Mutating a minibinder against a Roseburia nucleotidyltransferase domain-containing protein

The starting design is a helical minibinder of 92 residues that lays its second helix across the target, a nucleotidyltransferase domain-containing protein from Roseburia.

Starting design: GVELSEEQRQAILRVQEILREALKRLIRESSDRREYLQAKMELVEIEEEYREYAYFYDGVEGFTPKELVERNIEFLEEHGLDASEYKKLANQ

Target: MPVSISNILREYVKGIKNIFGCDYEKTILYGSYARGDNRLDSDIDIMILVKCDDDMIHQYMRAVRDFTYDINEKYDSEIMPIVKNAEHFKIWIPNYPFYNNVAKEGIEINV

The two are predicted to dock like this:
Amino acid sequence: MPVSISNILREYVKGIKNIFGCDYEKTILYGSYARGDNRLDSDIDIMILVKCDDDMIHQYMRAVRDFTYDINEKYDSEIMPIVKNAEHFKIWIPNYPFYNNVAKEGIEINV
Amino acid sequence: GVELSEEQRQAILRVQEILREALKRLIRESSDRREYLQAKMELVEIEEEYREYAYFYDGVEGFTPKELVERNIEFLEEHGLDASEYKKLANQ
């Protein structure tokens, strides 16, 4: 049974919020799905912005990867997350082309 | 930021290239969906780390060479790949 990308992403972000707790800030869909030029088999590119530093991000990553795998198996999807410190992302939007593109083209996922 | 010697820069680039090629082989050859998805997620992470390193290398705050090498060693060992050459780099 087909499940819309929106429904998959809402379930995904709820689980991500549970993993990061008070360190969670927001999630941005970027790449081809955000631009609308995706194929059905395209990766679902996700940036997760968090309030903690890189050392703490590293500690969360086992849980993030395991949860992402579970969602991808459940829906036969290919969500590909990256986790970044929110302040670092914000500071570098004007100067780092990748962050600039995510900020301009990305769709914030609210749940 | 930390300024790197040319030798250290080349070592990081070599490790990154080997990891990218190993992940691409896993993606191409795996018959196990868990291994395939894990390899794809890790490839995205390593390419993002490489992109940040390449952009922020010239004195901008960010990754250090040691942290990148250590992460790459960890990946190689998790996938049963030989990390011995890269452990020598981590001790520089």

At one end of that helix, binder Arg33 and Lys40 pair with acidic target residues. In the middle, binder Leu37, Met41 and Val44 cover a patch that includes target Tyr69, Met80 and Pro81. Further along, binder Glu45 and Glu52 pair with target Arg65 and Lys84, and binder Tyr55 and Phe56 meet the aromatic surface around target Tyr96.

Every structure and every effect on binding here comes from computation, not experiment. Each mutant is made from the running best, initially the starting design, and compared with it. All mutations are in the binder.

1. What is the effect of Arg33His on binding? Prediction: unfavourable; binding suffers. On helix 2, Arg33 forms salt bridges with target Glu73 and Asp76 and a hydrogen bond to the backbone of Ser77. The mutant cannot be placed reliably, but the shorter, mostly neutral histidine probably suits this acidic patch less well. Arg33 stays.

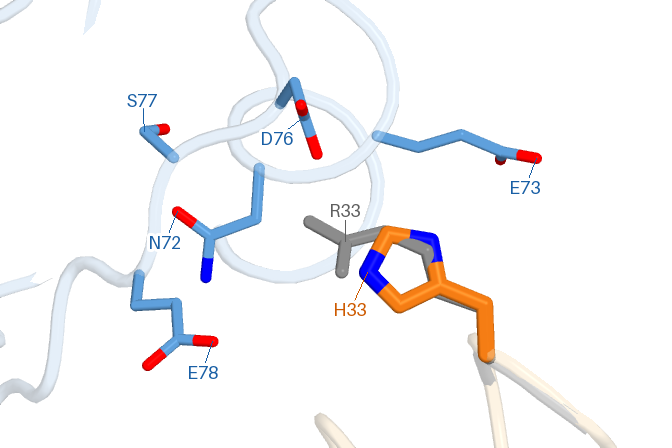
Arg33His, with the old side chain in gray, the new one in orange, and target residues including Glu73, Asp76 and Ser77 in blue. Here and below, any dashes link polar atoms that lie close in one sampled model; a bond that most other predictions lack is treated as absent in the text.

2. Do Arg34Trp, Phe56Ser and Glu74Tyr cost us any binding? Prediction: yes, a great deal. Binder Arg34 pairs with target Asp66 and rests on Tyr69, while the loop residue Phe56 nestles against target His88, Trp92 and Tyr96. Glu74, on helix 3, has no lasting contact. The mutant's placement is uncertain, and it is discarded. Losing the charge pair or the aromatic packing could matter, but the effects cannot be separated.

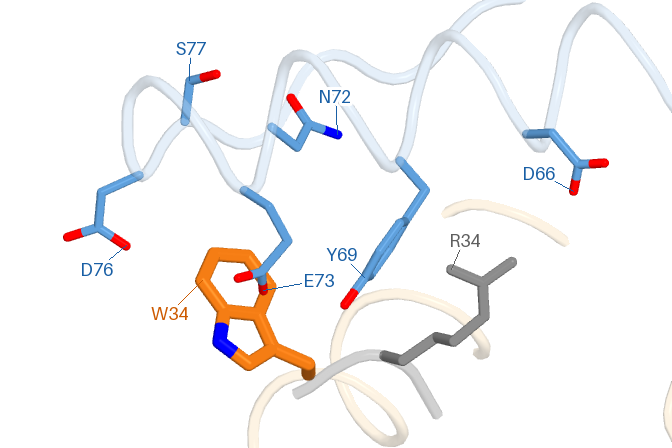
Arg34Trp, overlaid on the earlier design's pose, near target Asp66, Tyr69 and Glu73.

3. Do Ala22Phe and Gln38Asn favour binding or disfavour it? Prediction: they favour it. These positions, on helices 1 and 2, make no steady contact with the target before or after. Elsewhere, binder Leu37 gains contact with target Glu78 and binder Arg71 with target His58, while binder Glu48 leaves target Ile82. The benefit may be indirect, through how the helices settle. This mutant becomes the running best.

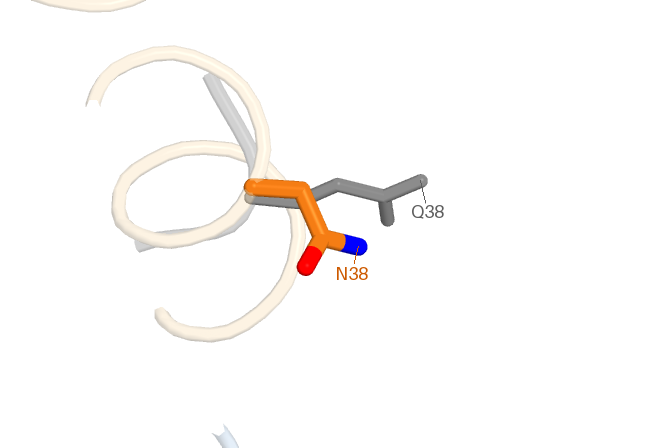
Gln38Asn, with no target residue close enough to draw.

4. Do Met41Ile and Glu45Tyr reduce affinity for the target? Prediction: yes, affinity seems to decrease. Midway along helix 2, Met41 lies against target Arg65, Thr68, Met80 and Pro81, and binder Glu45 pairs with target Arg65. No dependable pose emerges for the mutant. Branched isoleucine may fit less well than flexible methionine, and tyrosine cannot keep the salt bridge, so either could be responsible. Neither is kept.

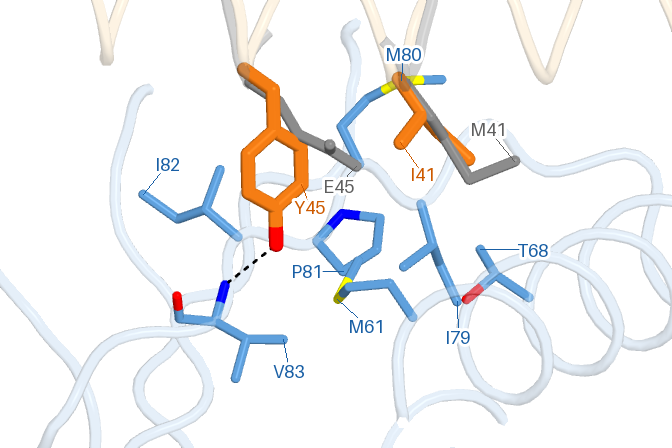
Met41Ile and Glu45Tyr, with target residues including Thr68, Met80 and Pro81.

5. How do Lys40Asn and Val44Trp affect binding? Prediction: very unfavourably; binding suffers greatly. On helix 2, Lys40 bridges to target Asp43 and Glu78 and lies along Met80, while binder Val44 only grazes target Met80 and Ile82. The new contacts are uncertain. Asparagine removes a well-matched charge and tryptophan may be too bulky, though neither is tested alone. The running best stands.

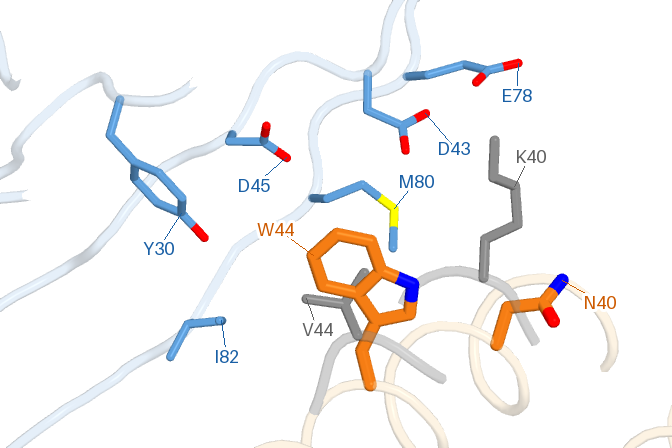
Val44Trp and Lys40Asn, with target residues including Asp43, Glu78, Met80 and Ile82.

6. Is there a cost in binding to Arg28Lys, Tyr55His and Arg71Tyr? Prediction: yes, binding weakens. Position 28, on helix 1, stays off the interface. On helix 2, His55 keeps tyrosine's hydrogen bond to the backbone of target Asn95 and its packing against Tyr96. On helix 3, Tyr71 meets target His58 as arginine does. These preserved contacts do not explain the loss, and the mutant is dropped.

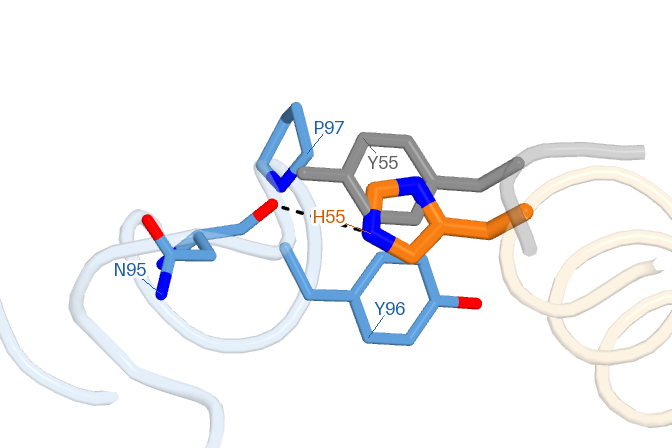
Tyr55His beside target Asn95, Tyr96 and Pro97.

7. Does Val44Met favour binding or disfavour it? Prediction: it disfavours it. Methionine packs against target Met80 and Ile82, which valine only brushes, but binder Arg33 loses a salt bridge with target Glu78. A larger side chain in the middle of helix 2 may shift the helix, so more local contact need not mean a better interface. Val44 stays.

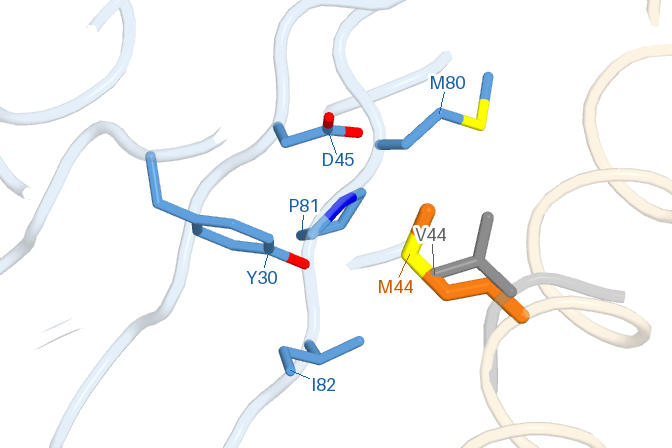
Val44Met, with target residues including Met80, Pro81 and Ile82.

8. Do Glu48Leu, Phe56Tyr and Glu61Tyr reduce affinity? Prediction: yes, it seems to fall. On helix 2, Glu48 pairs with target Lys84, hydrogen-bonds to Tyr96 and lies against Phe98. In the following binder loop, Phe56 contacts target Trp92 and Tyr96, and binder Glu61 skims that same tryptophan. The mutant has no trustworthy pose and is set aside. Leucine cannot make glutamate's polar contacts, but the loop mutations may also contribute.

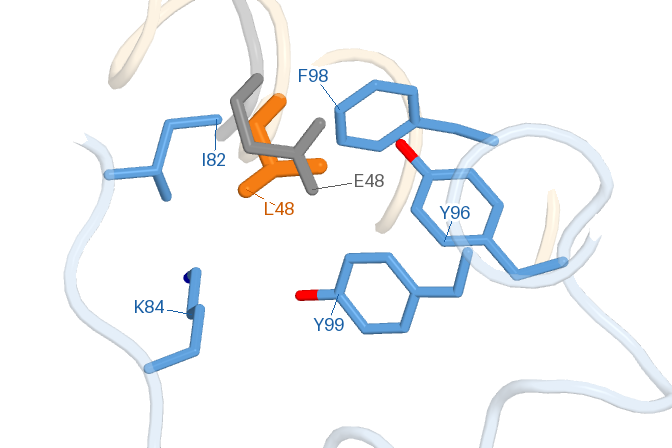
Glu48Leu, with target residues including Lys84, Tyr96 and Phe98.

9. What does Arg71Leu do to binding? Prediction: the effect is unfavourable; binding suffers. Arg71 reaches from helix 3 to target His58, whereas leucine makes no lasting contact, and binder Leu37 also loses touch with target Glu78. Arginine's length or charge may help seat the binder, and it is retained.

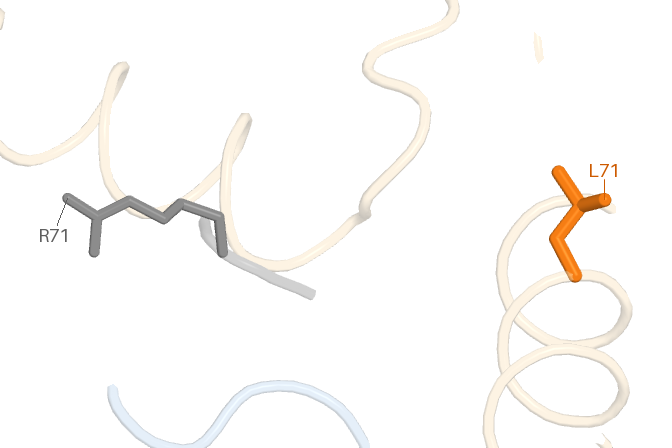
Arg71Leu, with the old binder laid onto the new pose and no target residue near enough to draw.

10. Do Glu42Tyr and His79Leu cost us any binding? Prediction: no, they gain binding. On helix 2, Glu42 just brushes target Arg65, and tyrosine has no steady contact there. Position 79, on helix 3, has none before or after. Binder Arg33 and Leu37 both lose contact with target Glu78, so the contacts leave the gain unexplained. Both mutations join the running best.

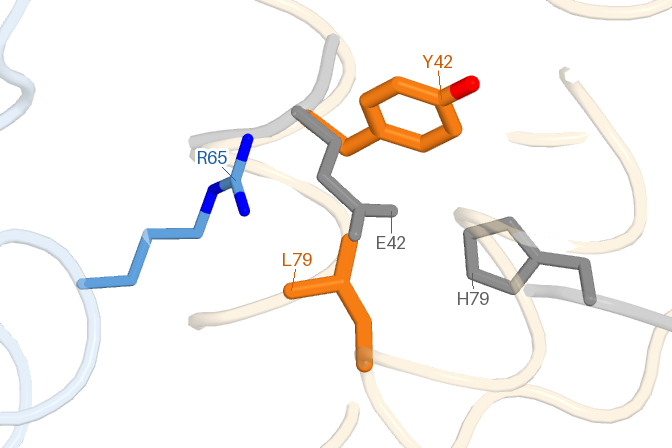
Glu42Tyr and His79Leu, with target Arg65.

11. Does Gln16Leu favour binding or disfavour it? Prediction: it favours it. Neither residue engages the target from this site on helix 1. However, binder Leu37 gains contact with target Asn72 and binder Leu79 with target Arg65, while binder Arg34 parts from target Asp66 and binder Met41 from target Met80. Leucine is hydrophobic and suits helices, so it may help through the binder's own fold. It is carried forward.

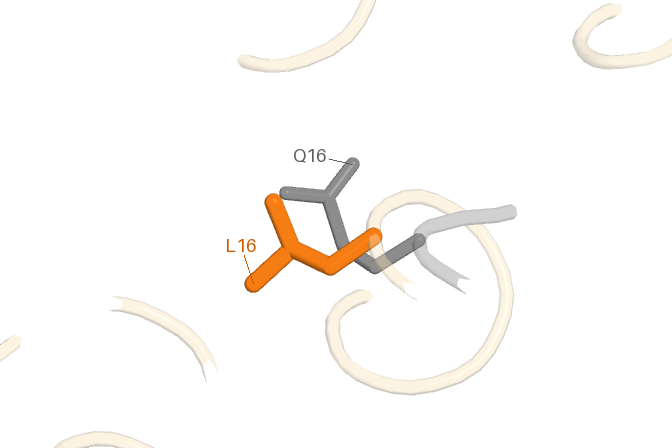
Gln16Leu, with no target residue within drawing distance.

12. Does Arg71Tyr reduce affinity for the target? Prediction: yes, affinity seems to decrease. In the running best, Arg71 now lacks a steady target contact, and tyrosine only grazes target His58. Binder Glu78 gains a salt bridge with target Arg62, but binder Leu79 leaves target Arg65. Since leucine also fares worse here, arginine may help position helix 3 even without touching the target. Arg71 stays.

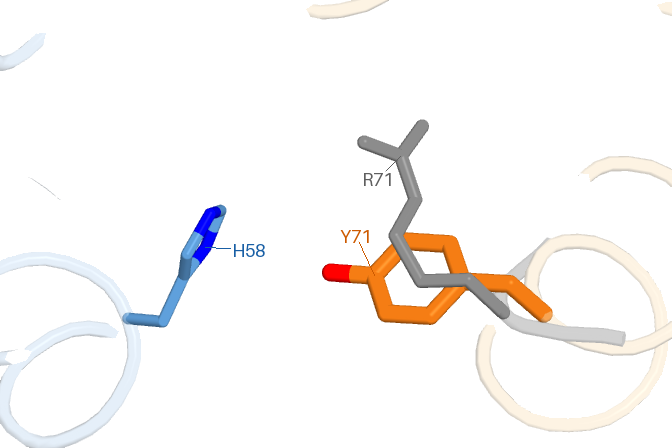
Arg71Tyr beside target His58.

13. What is the effect of Leu37Tyr, Glu52Asp and Glu78Pro on binding? Prediction: strongly unfavourable; binding suffers badly. On helix 2, Tyr37 keeps leucine's contact with target Tyr69 but trades target Asn72 for target Glu78 and the Ser77 backbone. Binder Asp52 still pairs with target Lys84 but lacks glutamate's contacts with Tyr96 and Tyr99. Binder Pro78 gives up light contact with target Arg62 and Arg65, and may distort helix 3, since proline cannot donate a backbone hydrogen bond. Other contacts shift too, so no single cause stands out. None of these mutations is kept.

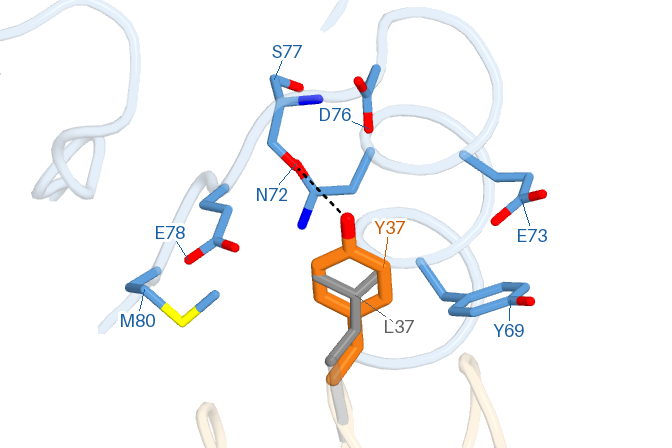
Leu37Tyr, with target residues including Tyr69, Asn72, Ser77 and Glu78.

14. Does Glu48Leu alone cost us any binding? Prediction: yes, binding weakens. Leucine keeps the packing against target Lys84 and Phe98 and adds Ile82, but loses the salt bridge to Lys84 and the hydrogen bond to Tyr96. Binder Leu37 also slips from target Asn72. Extra hydrophobic contact apparently cannot repay the lost polar interactions, which is consistent with mutant 8. Glu48 stays.

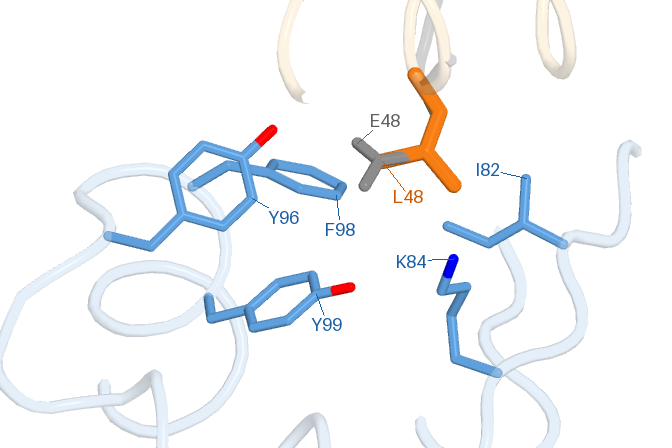
Glu48Leu among target Ile82, Lys84, Tyr96, Phe98 and Tyr99.

15. Do Glu3Leu, Ser30Thr and Asp32Glu favour binding or disfavour it? Prediction: they favour it. All lie in binder loops, without lasting target contact before or after, and binder Tyr36 loses its hydrogen bond to target Glu78. The contacts offer no reason for the gain, and no one mutation can be credited. This mutant becomes the running best.

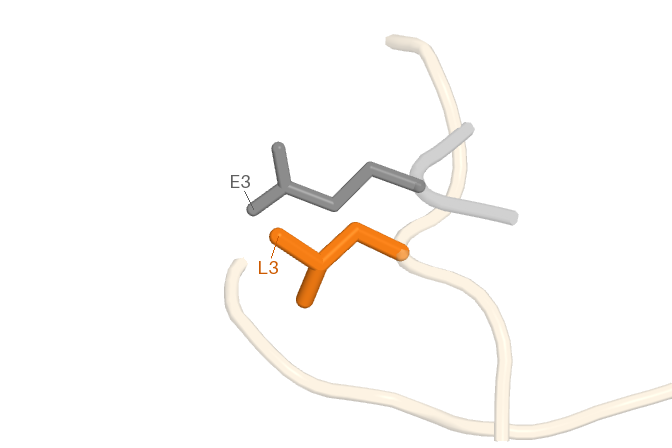
Glu3Leu, with no target residue close enough to show.

16. Do Tyr55His, Asn72Phe and Ala83Val reduce affinity? Prediction: yes, it seems to drop. His55 keeps the hydrogen bond to the backbone of target Asn95 and the contact with Tyr96, but loses tyrosine's packing against Asn95 and Pro97. Binder positions 72 and 83, on helices 3 and 4, stay off the interface. Some contacts form elsewhere, but binder Arg51 leaves target Phe98 and binder Leu79 leaves target Arg65. The smaller ring may contribute, as in mutant 6, though it is never tested alone. The running best stands.

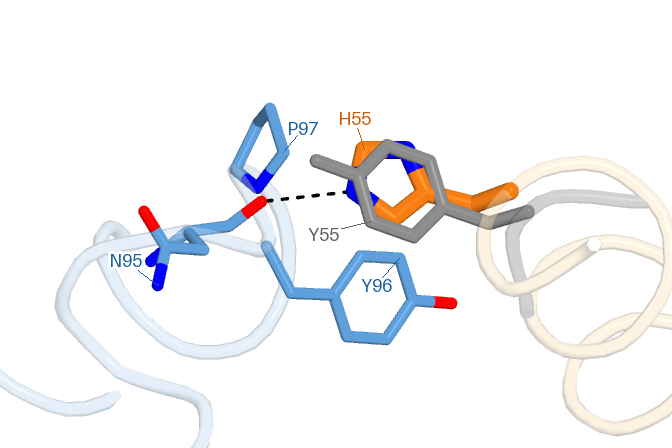
Tyr55His, with target Asn95, Tyr96 and Pro97.

The overall best is mutant 15, which is predicted to bind far better than the starting design and has a confidently modelled interface. It carries Glu3Leu, Gln16Leu, Ala22Phe, Ser30Thr, Asp32Glu, Gln38Asn, Glu42Tyr and His79Leu.

Final design: GVLLSEEQRQAILRVLEILREFLKRLIRETSERREYLNAKMYLVEIEEEYREYAYFYDGVEGFTPKELVERNIEFLEELGLDASEYKKLANQ

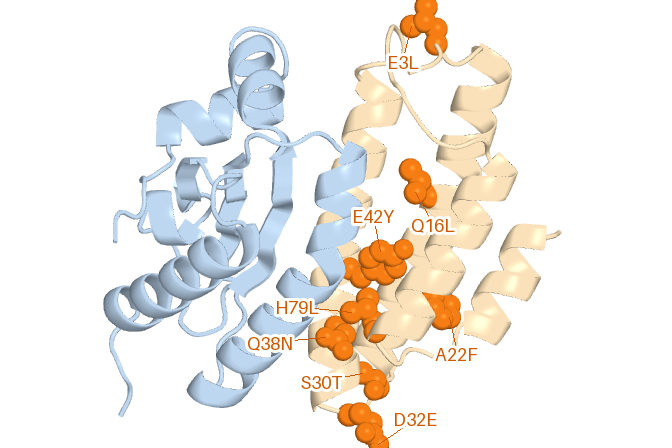
The final complex, with the target in pale blue, the binder in pale orange and the side chains that differ from the start as orange spheres.

For this target, the predictions favour a helix whose chemistry changes along its length. At one end, long positive side chains, binder Arg33 and Lys40, meet target Asp43, Asp76 and Glu78. In the middle, the modest hydrophobic side chains of binder Leu37, Met41 and Val44 cover target Tyr69, Met80, Pro81 and Ile82. Glutamates at binder positions 45, 48 and 52 complement target Arg65 and Lys84, with Glu48 and Glu52 also hydrogen-bonding to target Tyr96 and Tyr99, respectively. At the far end, the rings of binder Tyr55 and Phe56 cover the surface around target Trp92 and Tyr96. From helix 3, binder Phe75 and Leu79 add packing at target Arg65.

The predicted gains come from keeping this face intact and mutating positions with little or no direct contact. The predictions disfavour histidine at binder position 33, extra bulk at 44, leucine at 48, and leucine or tyrosine at 71. Less certainly, because the mutations come in groups, they also argue against removing the other salt bridges, shortening Glu52, shrinking the aromatic side chains or putting proline in helix 3.